# A nanobody against rice germin-like protein 8-14

A tyrosine on a helix marks this site on germin-like protein 8-14, from Oryza sativa subsp. japonica. Around it lie a largely hydrophobic strand, the loop leading into that strand, and a helix near the target's C-terminus.

The target sequence: LTQDFCVADLTCSDTPAGYPCKASVGAGDFAYHGLAAAGNTSNLIKAAVTPAFVGQFPGVNGLGISAARLDIAVGGVVPLHTHPAASELLFVTQGTVAAGFITSSSNTVYTRTLYAGDIMVFPQGLLHYQYNAGQSAAVALVAFSGPNPGLQITDYALFANNLPSAIVEKVTFLDDAQVKKLKSVLGGSG

The starting binder, a 116-residue nanobody: EVQLVESGGGLVQPGRSLTLSCAASGFTIKNLEMGWYRQAPGKQRELVAAIFGKITAYADSVKGRFTISRDNAKNSIYLQMNSLRPEDTALYYCAANKILLNDPYWGQGTQVTVSS

A model of the two together, with the target as the first chain:
């Protein structure tokens, strides 16, 4: 930025350089209160990411950052996924989080158990996961190195779309019955 | 225009059944987590049931009585509510959400009232 800020004008379309700037701003544009409430973990994976991306928090537009709140109930898991557009910094505020990522250069798995006050980084584009390793709800603040990190969840990429079953079978070595069962469970086709 | 439109609410006696429908237009529900939420007067909105693909989750208070389902060809979800109780009285909302992200799109709601 050539000035201190560019609060997103969300009435305009996004551009490769970010959203256009609002003409008039106030102090409220630089704060976001939506992460104060816990996300709803009454779901399949018992985890929720409450975003504070540029679409929810226009004050971050052009600053090279965004945030989210991660809630993981006991037994919950954030499945293996990637953020194509940002690196992630995770700060555990409550409970116990087991996390890891997989390197692209050597397919090496780096893992750590994190307690309240601990941090971990997940490099941009790498597959990573988090799960609740404790006996109570886990909460983390997450920061990203961009306005919207993107999200691709690995098991859903394989089974929750129309990627041809024959391709999935060839690359996973699962048989046709197994692939079609997983697609049926996860809502895929093909 | 993006819309979620709920229908099927009404007044019913305790112990009876009701089926709610939610039709989506302007977007496809196939790859979204869809859910039913309810809000009783003076209370916060709570999850009743959620579905992604064929995978479902239910609030403890409705397990065994309510069943969520989806029909991708009709771009719709349903809530079958059996053995209705007075405490099920609420405004019922349909919601669409990307998996994992807590950023739902809401319908306008349909009223369910269970009383004698």
């Amino acid at each position: 930025l050539t000035q201190d800020f560019c609060v997103a004008d969300l009435t305009c379309s996004d551009t490769p350089a970010g959203y256009p700037c609002k003409a008039s701003v106030g102090a409220g544009d630089f704060a976001y209160h939506g992460l104060a409430a816990a996300g709803n973990t009454s779901n399949l994976i018992k985890a929720a990411v409450t975003p504070a991306f540029v679409g929810q928090f226009p004050g971050v537009n052009g600053l090279g950052i965004s945030a989210a709140r991660l809630d993981i109930a006991v037994g919950g898991v954030v499945p293996l996924h990637t953020h194509p557009a940002a690196s992630e910094l995770l700060f555990v505020t409550q409970g116990t989080v087991a996390a890891g990522f997989i390197t692209s250069s050597s397919n090496t798995v780096y893992t750590r158990t994190l307690y309240a006050g601990d941090i971990m980084v997940f490099p941009q584009g790498l597959l990573h996961y988090q799960y609740n390793a404790g006996q109570s709800a886990a909460v983390a603040l997450v920061a990203f190195s961009g306005p919207n990190p993107g999200l691709q969840i690995t098991d859903y990429a394989l089974f929750a779309n129309n990627l041809p079953s024959a391709i999935v079978e060839k690359v996973t070595f699962l048989d046709d019955a197994q692939v079609k069962k997983l697609k049926s469970v996860l809502g895929g086709s093909g | 225009e993006v819309q979620l439109v709920e229908s099927g609410g009404g007044l019913v006696q305790p112990g009876r059944s009701l089926t709610l429908s939610c039709a989506a237009s302007g977007f496809t529900i196939k790859n979204l987590e869809m859910g039913w939420y309810r809000q009783a007067p003076g209370k916060q909105r709570e999850l009743v049931a959620a579905i992604f693909g064929k995978i479902t989750a239910y609030a403890d208070s409705v397990k065994g009585r309510f069943t969520i389902s989806r029909d991708n060809a009709k771009n719709s979800i349903y809530l079958q509510m059996n053995s209705l109780r007075p405490e099920d009285t609420a405004l019922y909302y349909c919601a669409a959400n990307k998996i994992l992200l807590n950023d739902p799109y809401w319908g306008q709601g349909t009223q369910v009232t269970v009383s004698s």

Residues are numbered sequentially along each chain, not by an antibody scheme. All structures and binding outcomes here are computed predictions, with no experiment behind them.

At the start, binder Phe52 in CDR2 and Ile99 in CDR3 both rest against that tyrosine, target Tyr156. CDR3 runs along the strand, where binder Leu100 and Asn102 form backbone hydrogen bonds with target Val49. Binder Lys54 and Ile55 meet the helix around target Val185. Each variant is built on the best design so far, called the parent, and compared with it.

## CDR3 on the strand, CDR2 on the helices

For the variant combining p.Lys54Phe and p.Leu100Met, the predicted affinity holds about steady. Binder Leu100 sits against a hydrophobic patch formed by target Ile45, Val49, Val78 and Leu151. The longer, flexible methionine keeps these contacts and also reaches target His81 and Ile153.

In CDR2, Phe54 retains the backbone bond to target Val185 but gives up lysine's hydrogen bond to Ser184 and its packing against the helix. A gain may offset a loss, though the pair cannot be separated. The parent stays.

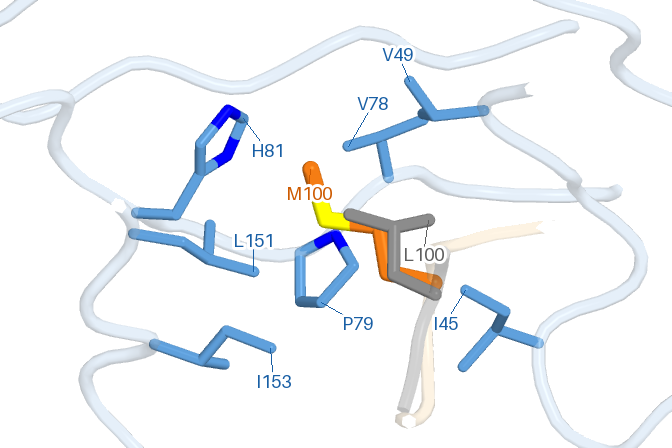
The p.Leu100Met edit, with the old side chain in gray, the new in orange, and target residues including Ile45, Val49, His81 and Ile153 in blue. Only one of the repeated predictions is pictured each time, with dashes for its possible hydrogen bonds; the text follows the consensus of the predictions, so the two can differ.

In models of the complex, the variant with p.Asn97Lys and p.Leu100Gly binds less favorably than the parent. Binder Asn97 in CDR3 has no stable target contact to lose, whereas glycine at 100 removes the side chain covering the patch. The variant cannot be placed reliably, so its contacts offer no explanation, and neither edit is kept.

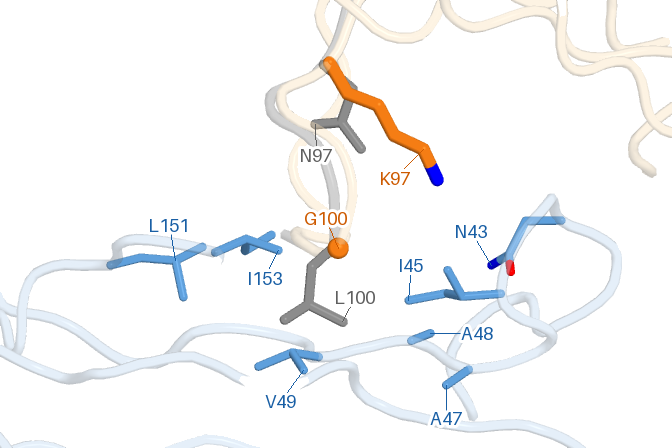
The p.Leu100Gly and p.Asn97Lys edits, with target Asn43, Ile45, Val49 and Leu151.

The p.Phe52His variant is predicted to leave the binder less able to bind the target. Histidine still lies against target Tyr156, and it adds packing and a hydrogen bond to the backbone at target Leu186. Binder residues 54 and 55 also gain backbone bonds to the helix. These gains do not explain the decline, although a more polar ring may be costly to bury among hydrophobic neighbors. Phe52 remains.

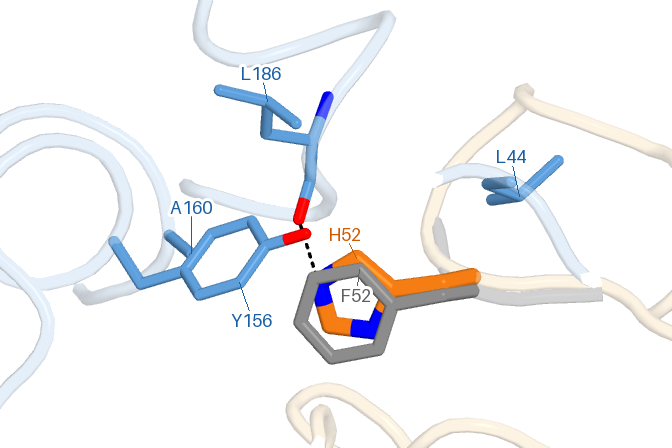
The p.Phe52His edit, with target Leu44, Tyr156, Ala160 and Leu186.

Benchmarked against the parent, the variant with p.Phe52Tyr, p.Leu100Gly and p.Asp103Leu ranks far lower for predicted binding. It adds a hydroxyl to the ring beside target Tyr156, strips the leucine from the patch, and removes the CDR3 carboxylate that hydrogen-bonds to target Gln56. No trustworthy arrangement of the complex emerges, and this result alone cannot assign blame. The variant is dropped.

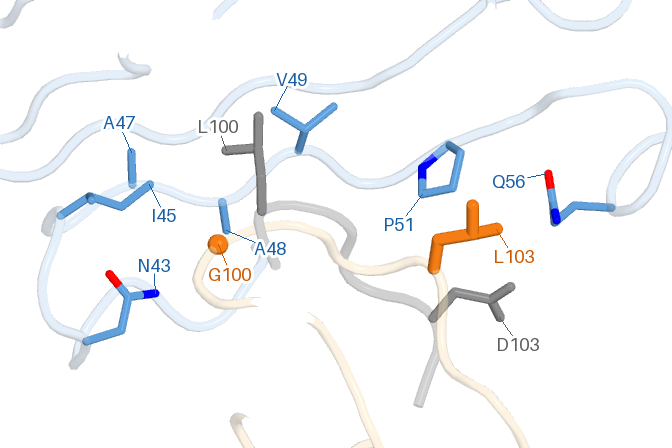
The p.Leu100Gly and p.Asp103Leu edits, with target Ile45, Val49, Pro51 and Gln56.

## The hydrophobic patch around target Val49

Bearing p.Leu101Ile, the binder is expected to bind with roughly unchanged strength. Leu101 in CDR3 touches target Val49, and isoleucine keeps that contact while adding target Pro51 and Leu151. The two isomers seem to suit this nonpolar surface about equally, so extra contacts need not mean a better design. The parent is retained.

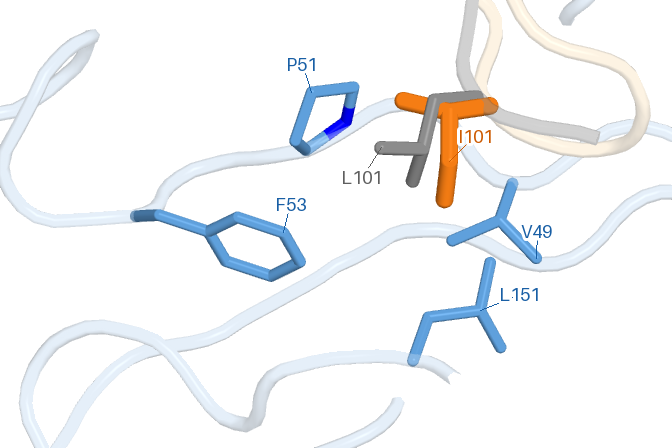
The p.Leu101Ile edit, with target Val49, Pro51, Phe53 and Leu151.

For the variant with p.Phe52His, p.Leu100Gly and p.Leu101Ile, the computed affinity declines slightly. The binder shifts on the target. Its residue 52 moves from target Tyr156 to Leu44, its residue 101 moves from target Val49 to Pro51, and its Gly100 keeps only the backbone bond to the strand.

Binder Lys30 and Asn31 in CDR1 gain hydrogen bonds to the target backbone, while binder Lys54 lets go of target Ser184. The new placement may cushion the lost packing, but none of these edits is carried forward.

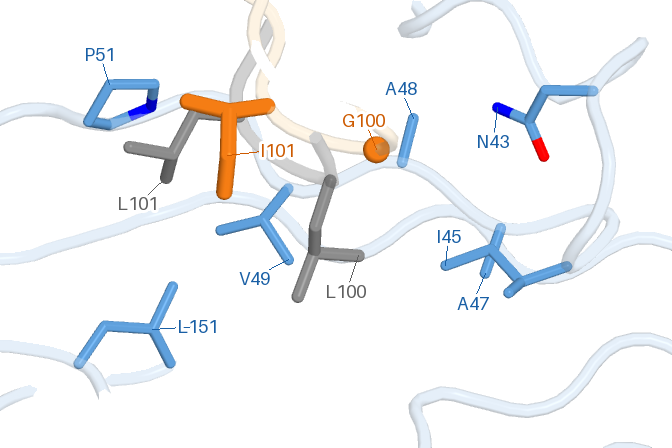
The p.Leu100Gly and p.Leu101Ile edits, with target Ile45, Val49, Pro51 and Leu151.

In the modelled complex, p.Leu100Gly alone binds less favorably than the parent. Glycine only grazes target Ile45 and Val49, and its backbone bond to Val49 is gone. Binder Leu101 and Asn102 also lose packing along the strand, despite new contacts elsewhere with target Asn43 and Leu44. In this parent, leucine probably both covers the patch and steadies CDR3, and it stays.

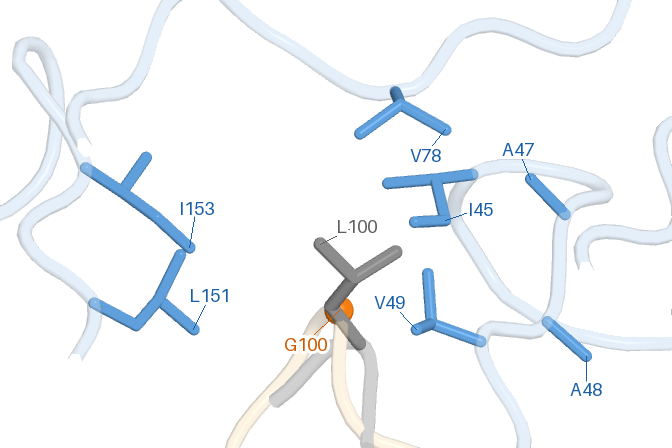
The p.Leu100Gly edit, with target Ile45, Val49, Val78 and Leu151.

## CDR3 and the edge of the site at target Pro51

The p.Asp103Leu variant is predicted to leave the binder slightly better able to bind. Aspartate lies against target Pro51 and hydrogen-bonds to Gln56, whereas leucine packs against both. A nonpolar side chain plausibly suits the proline ring well enough to repay the lost bond. This variant becomes the parent.

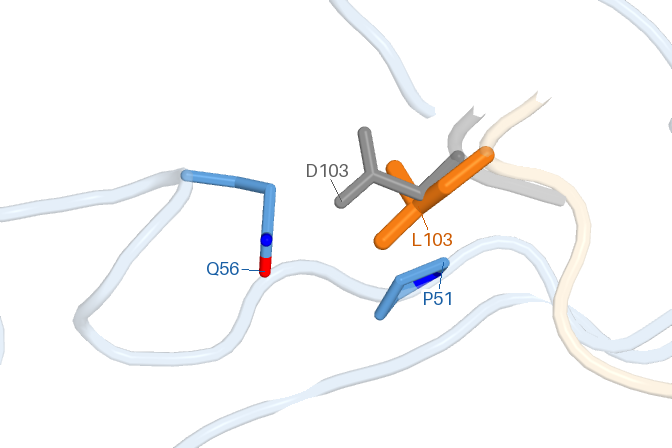
The p.Asp103Leu edit, with target Pro51 and Gln56.

Set against this new parent, p.Leu100Gly ranks far lower for predicted binding. The edit again removes the side chain that meets target Ile45, Val49, Val78 and Leu151, and the binder's position is now too uncertain to read contacts from. Binder Leu103 apparently cannot make up for the loss, and the parent stands.

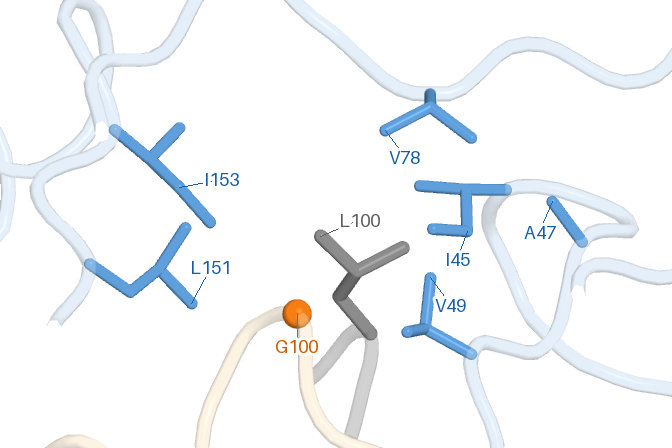
The p.Leu100Gly edit, with target Ile45, Ala47, Val49, Val78 and Leu151.

Bearing p.Leu103Ser, the binder is expected to bind less strongly. The small, polar serine makes no lasting contact where leucine meets target Pro51 and Gln56. Contacts also rearrange farther away, with binder Phe52 and Ile55 leaving target Leu44 and binder Ala50 reaching it. Since aspartate and leucine both touch target Pro51, reaching that ring seems to matter. Leu103 is kept.

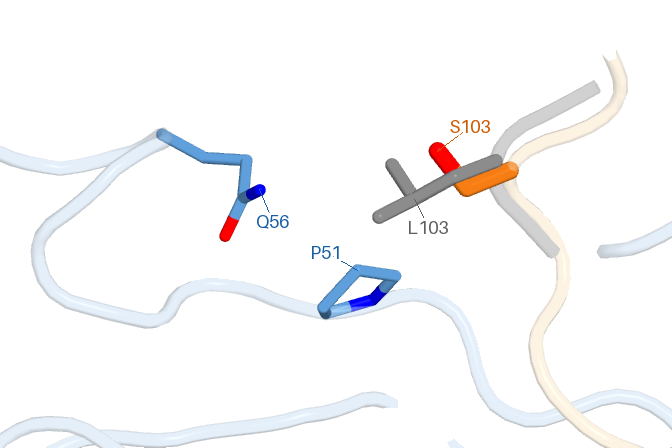
The p.Leu103Ser edit, with target Pro51 and Gln56.

For the variant with p.Phe52Tyr, p.Leu100Gly and p.Pro104Tyr, the predicted affinity improves slightly. Binder Tyr52 keeps target Tyr156 and Leu186 but leaves Leu44. Binder Gly100 gives up the patch yet holds its backbone bond to target Val49. Where binder Pro104 has no stable contact, Tyr104 packs against target Asn40 and hydrogen-bonds to it, a good pairing of a polar aromatic with an amide.

This sequence differs from the earlier p.Phe52Tyr, p.Leu100Gly and p.Asp103Leu variant only at position 104, so Tyr104 accounts for the large difference between them. It may anchor CDR3 enough to make glycine tolerable, or losing proline may free the backbone to fit. All three edits enter the parent.

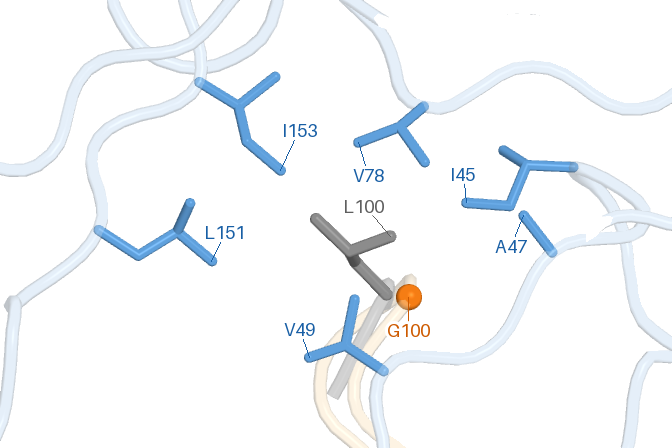
The p.Leu100Gly edit, with target Ile45, Val49, Val78, Leu151 and Ile153.

## CDR2 between target Leu44 and Val185

In models of the complex, the variant with p.Glu33Ser, p.Ile55Trp and p.Leu103Val binds far less favorably than the parent. Before the edits, Glu33 in CDR1 packs against target Leu44 and hydrogen-bonds to its backbone, binder Ile55 meets target Val185, and binder Leu103 meets target Pro51. Serine and valine may be too short, and tryptophan too bulky. Without a dependable structure these remain guesses, and the parent stays.

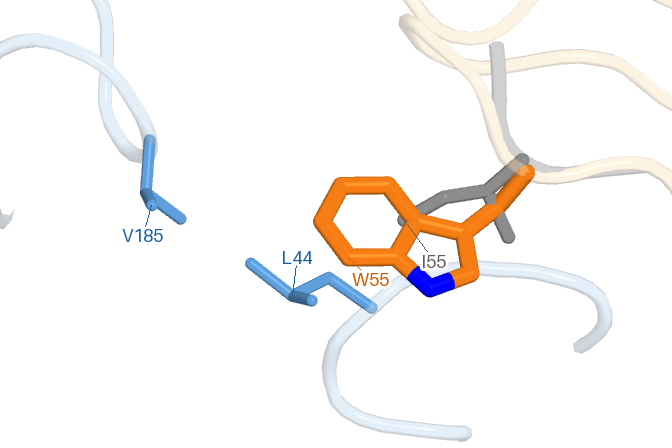
The p.Ile55Trp edit, with the old binder laid onto the new pose beside target Leu44 and Val185.

The variant with p.Gly53Ile, p.Ile99Val and p.Leu101Ile is predicted to leave the binder less able to bind. Ile53 in CDR2 packs against target Val185, Leu186 and Gly187, which glycine only brushes, but neighboring Lys54 loses its backbone bond to the helix. In CDR3, the shorter Val99 keeps target Ile45 while losing Leu44 and Tyr156, and binder residue 101 stays on target Pro51. Either disturbance could contribute to the decline. The edits are discarded.

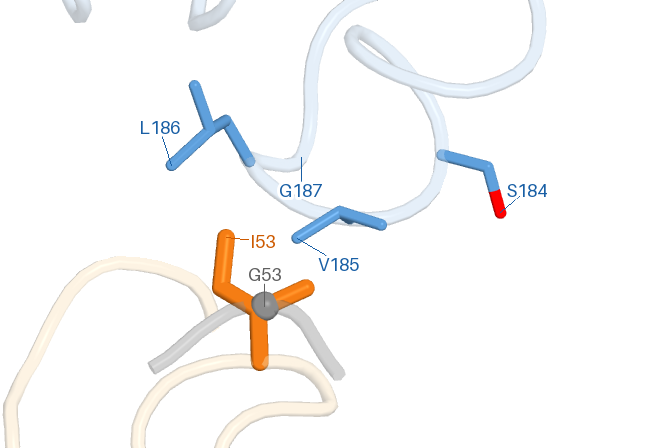
The p.Gly53Ile edit, with target Ser184, Val185, Leu186 and Gly187.

Benchmarked against the parent, the variant with p.Ala57Gly and p.Asn97His ranks far higher for predicted binding. Residue 57 in CDR2 scarcely reaches target Leu44 before or after, and binder His97 only skims target Asn43, where asparagine makes no stable contact. Elsewhere, binder Glu33 gains packing with target Asn43, and binder Ile55 with target Leu44.

The edited residues' own contacts do not explain so large a change. They may help the binder settle against the target loop, but neither can take the credit alone. Both are carried forward.

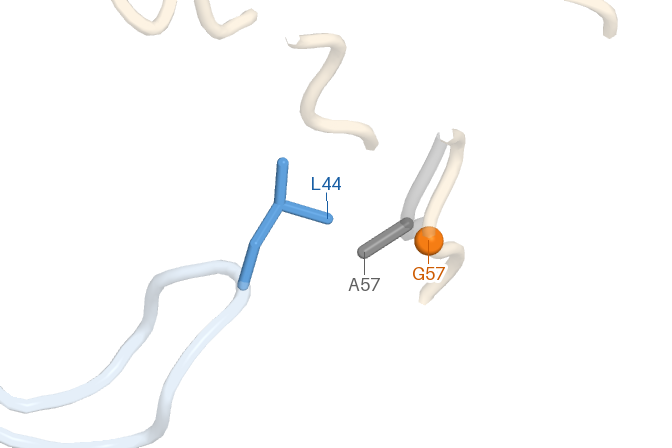
The p.Ala57Gly edit, with target Leu44.

Bearing p.Ile51Leu and p.Gly53Asn, the binder is expected to bind about as strongly as the parent. Residue 51 in CDR2 remains at the fringe of target Leu44. Binder Asn53 packs against target Val185, and both it and binder Tyr52 gain hydrogen bonds to the backbone of target Leu186. However, binder Lys54 loses its hold on target Val185, and binder Ile99 leaves target Tyr156. The exchanges appear to balance, and the parent stays.

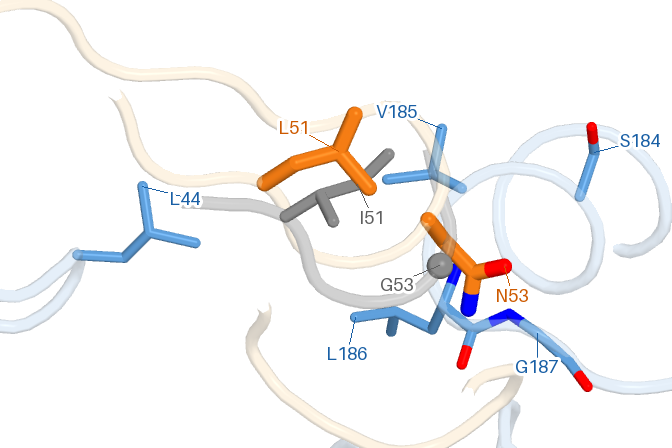
The p.Gly53Asn and p.Ile51Leu edits, with target Leu44, Val185 and Leu186.

## The whole interface

The best design overall carries p.Phe52Tyr, p.Ala57Gly, p.Asn97His, p.Leu100Gly, p.Asp103Leu and p.Pro104Tyr. Its predicted binding is far better than that of the starting binder, and its interface is modelled with confidence.

Its sequence: EVQLVESGGGLVQPGRSLTLSCAASGFTIKNLEMGWYRQAPGKQRELVAAIYGKITGYADSVKGRFTISRDNAKNSIYLQMNSLRPEDTALYYCAAHKIGLNLYYWGQGTQVTVSS

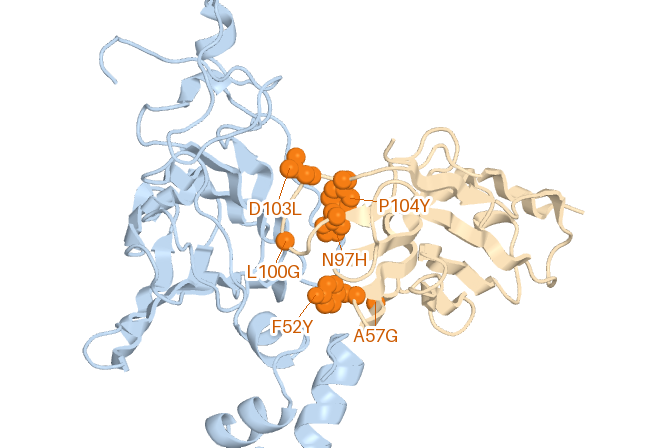
The final complex, with the target in pale blue, the binder in pale orange, and side chains that differ from the start as orange spheres.

Along the strand, the predictions favor a CDR3 whose residues 100 and 102 pair through their backbones with target Val49. Binder position 101 accepts leucine or isoleucine. At binder position 103, leucine against target Pro51 does slightly better than aspartate and plainly better than serine. Binder position 100 favors a hydrophobic side chain unless the loop has other support: glycine there appears in an improved design only alongside Tyr104, which engages target Asn40.

At the helices, the predictions favor phenylalanine or tyrosine at binder position 52 against target Tyr156. The best design also keeps binder Ile99 on that ring, and binder Lys54 and Ile55 on target Val185. At the target's Asn43 and Leu44 loop, it retains binder Glu33 and benefits from Gly57 and His97 as a pair.

The predictions disfavor histidine at binder position 52, serine at 103, and glycine at 100 without support. They also count against added bulk at binder position 53 or 55 when it comes with shortened contact residues elsewhere.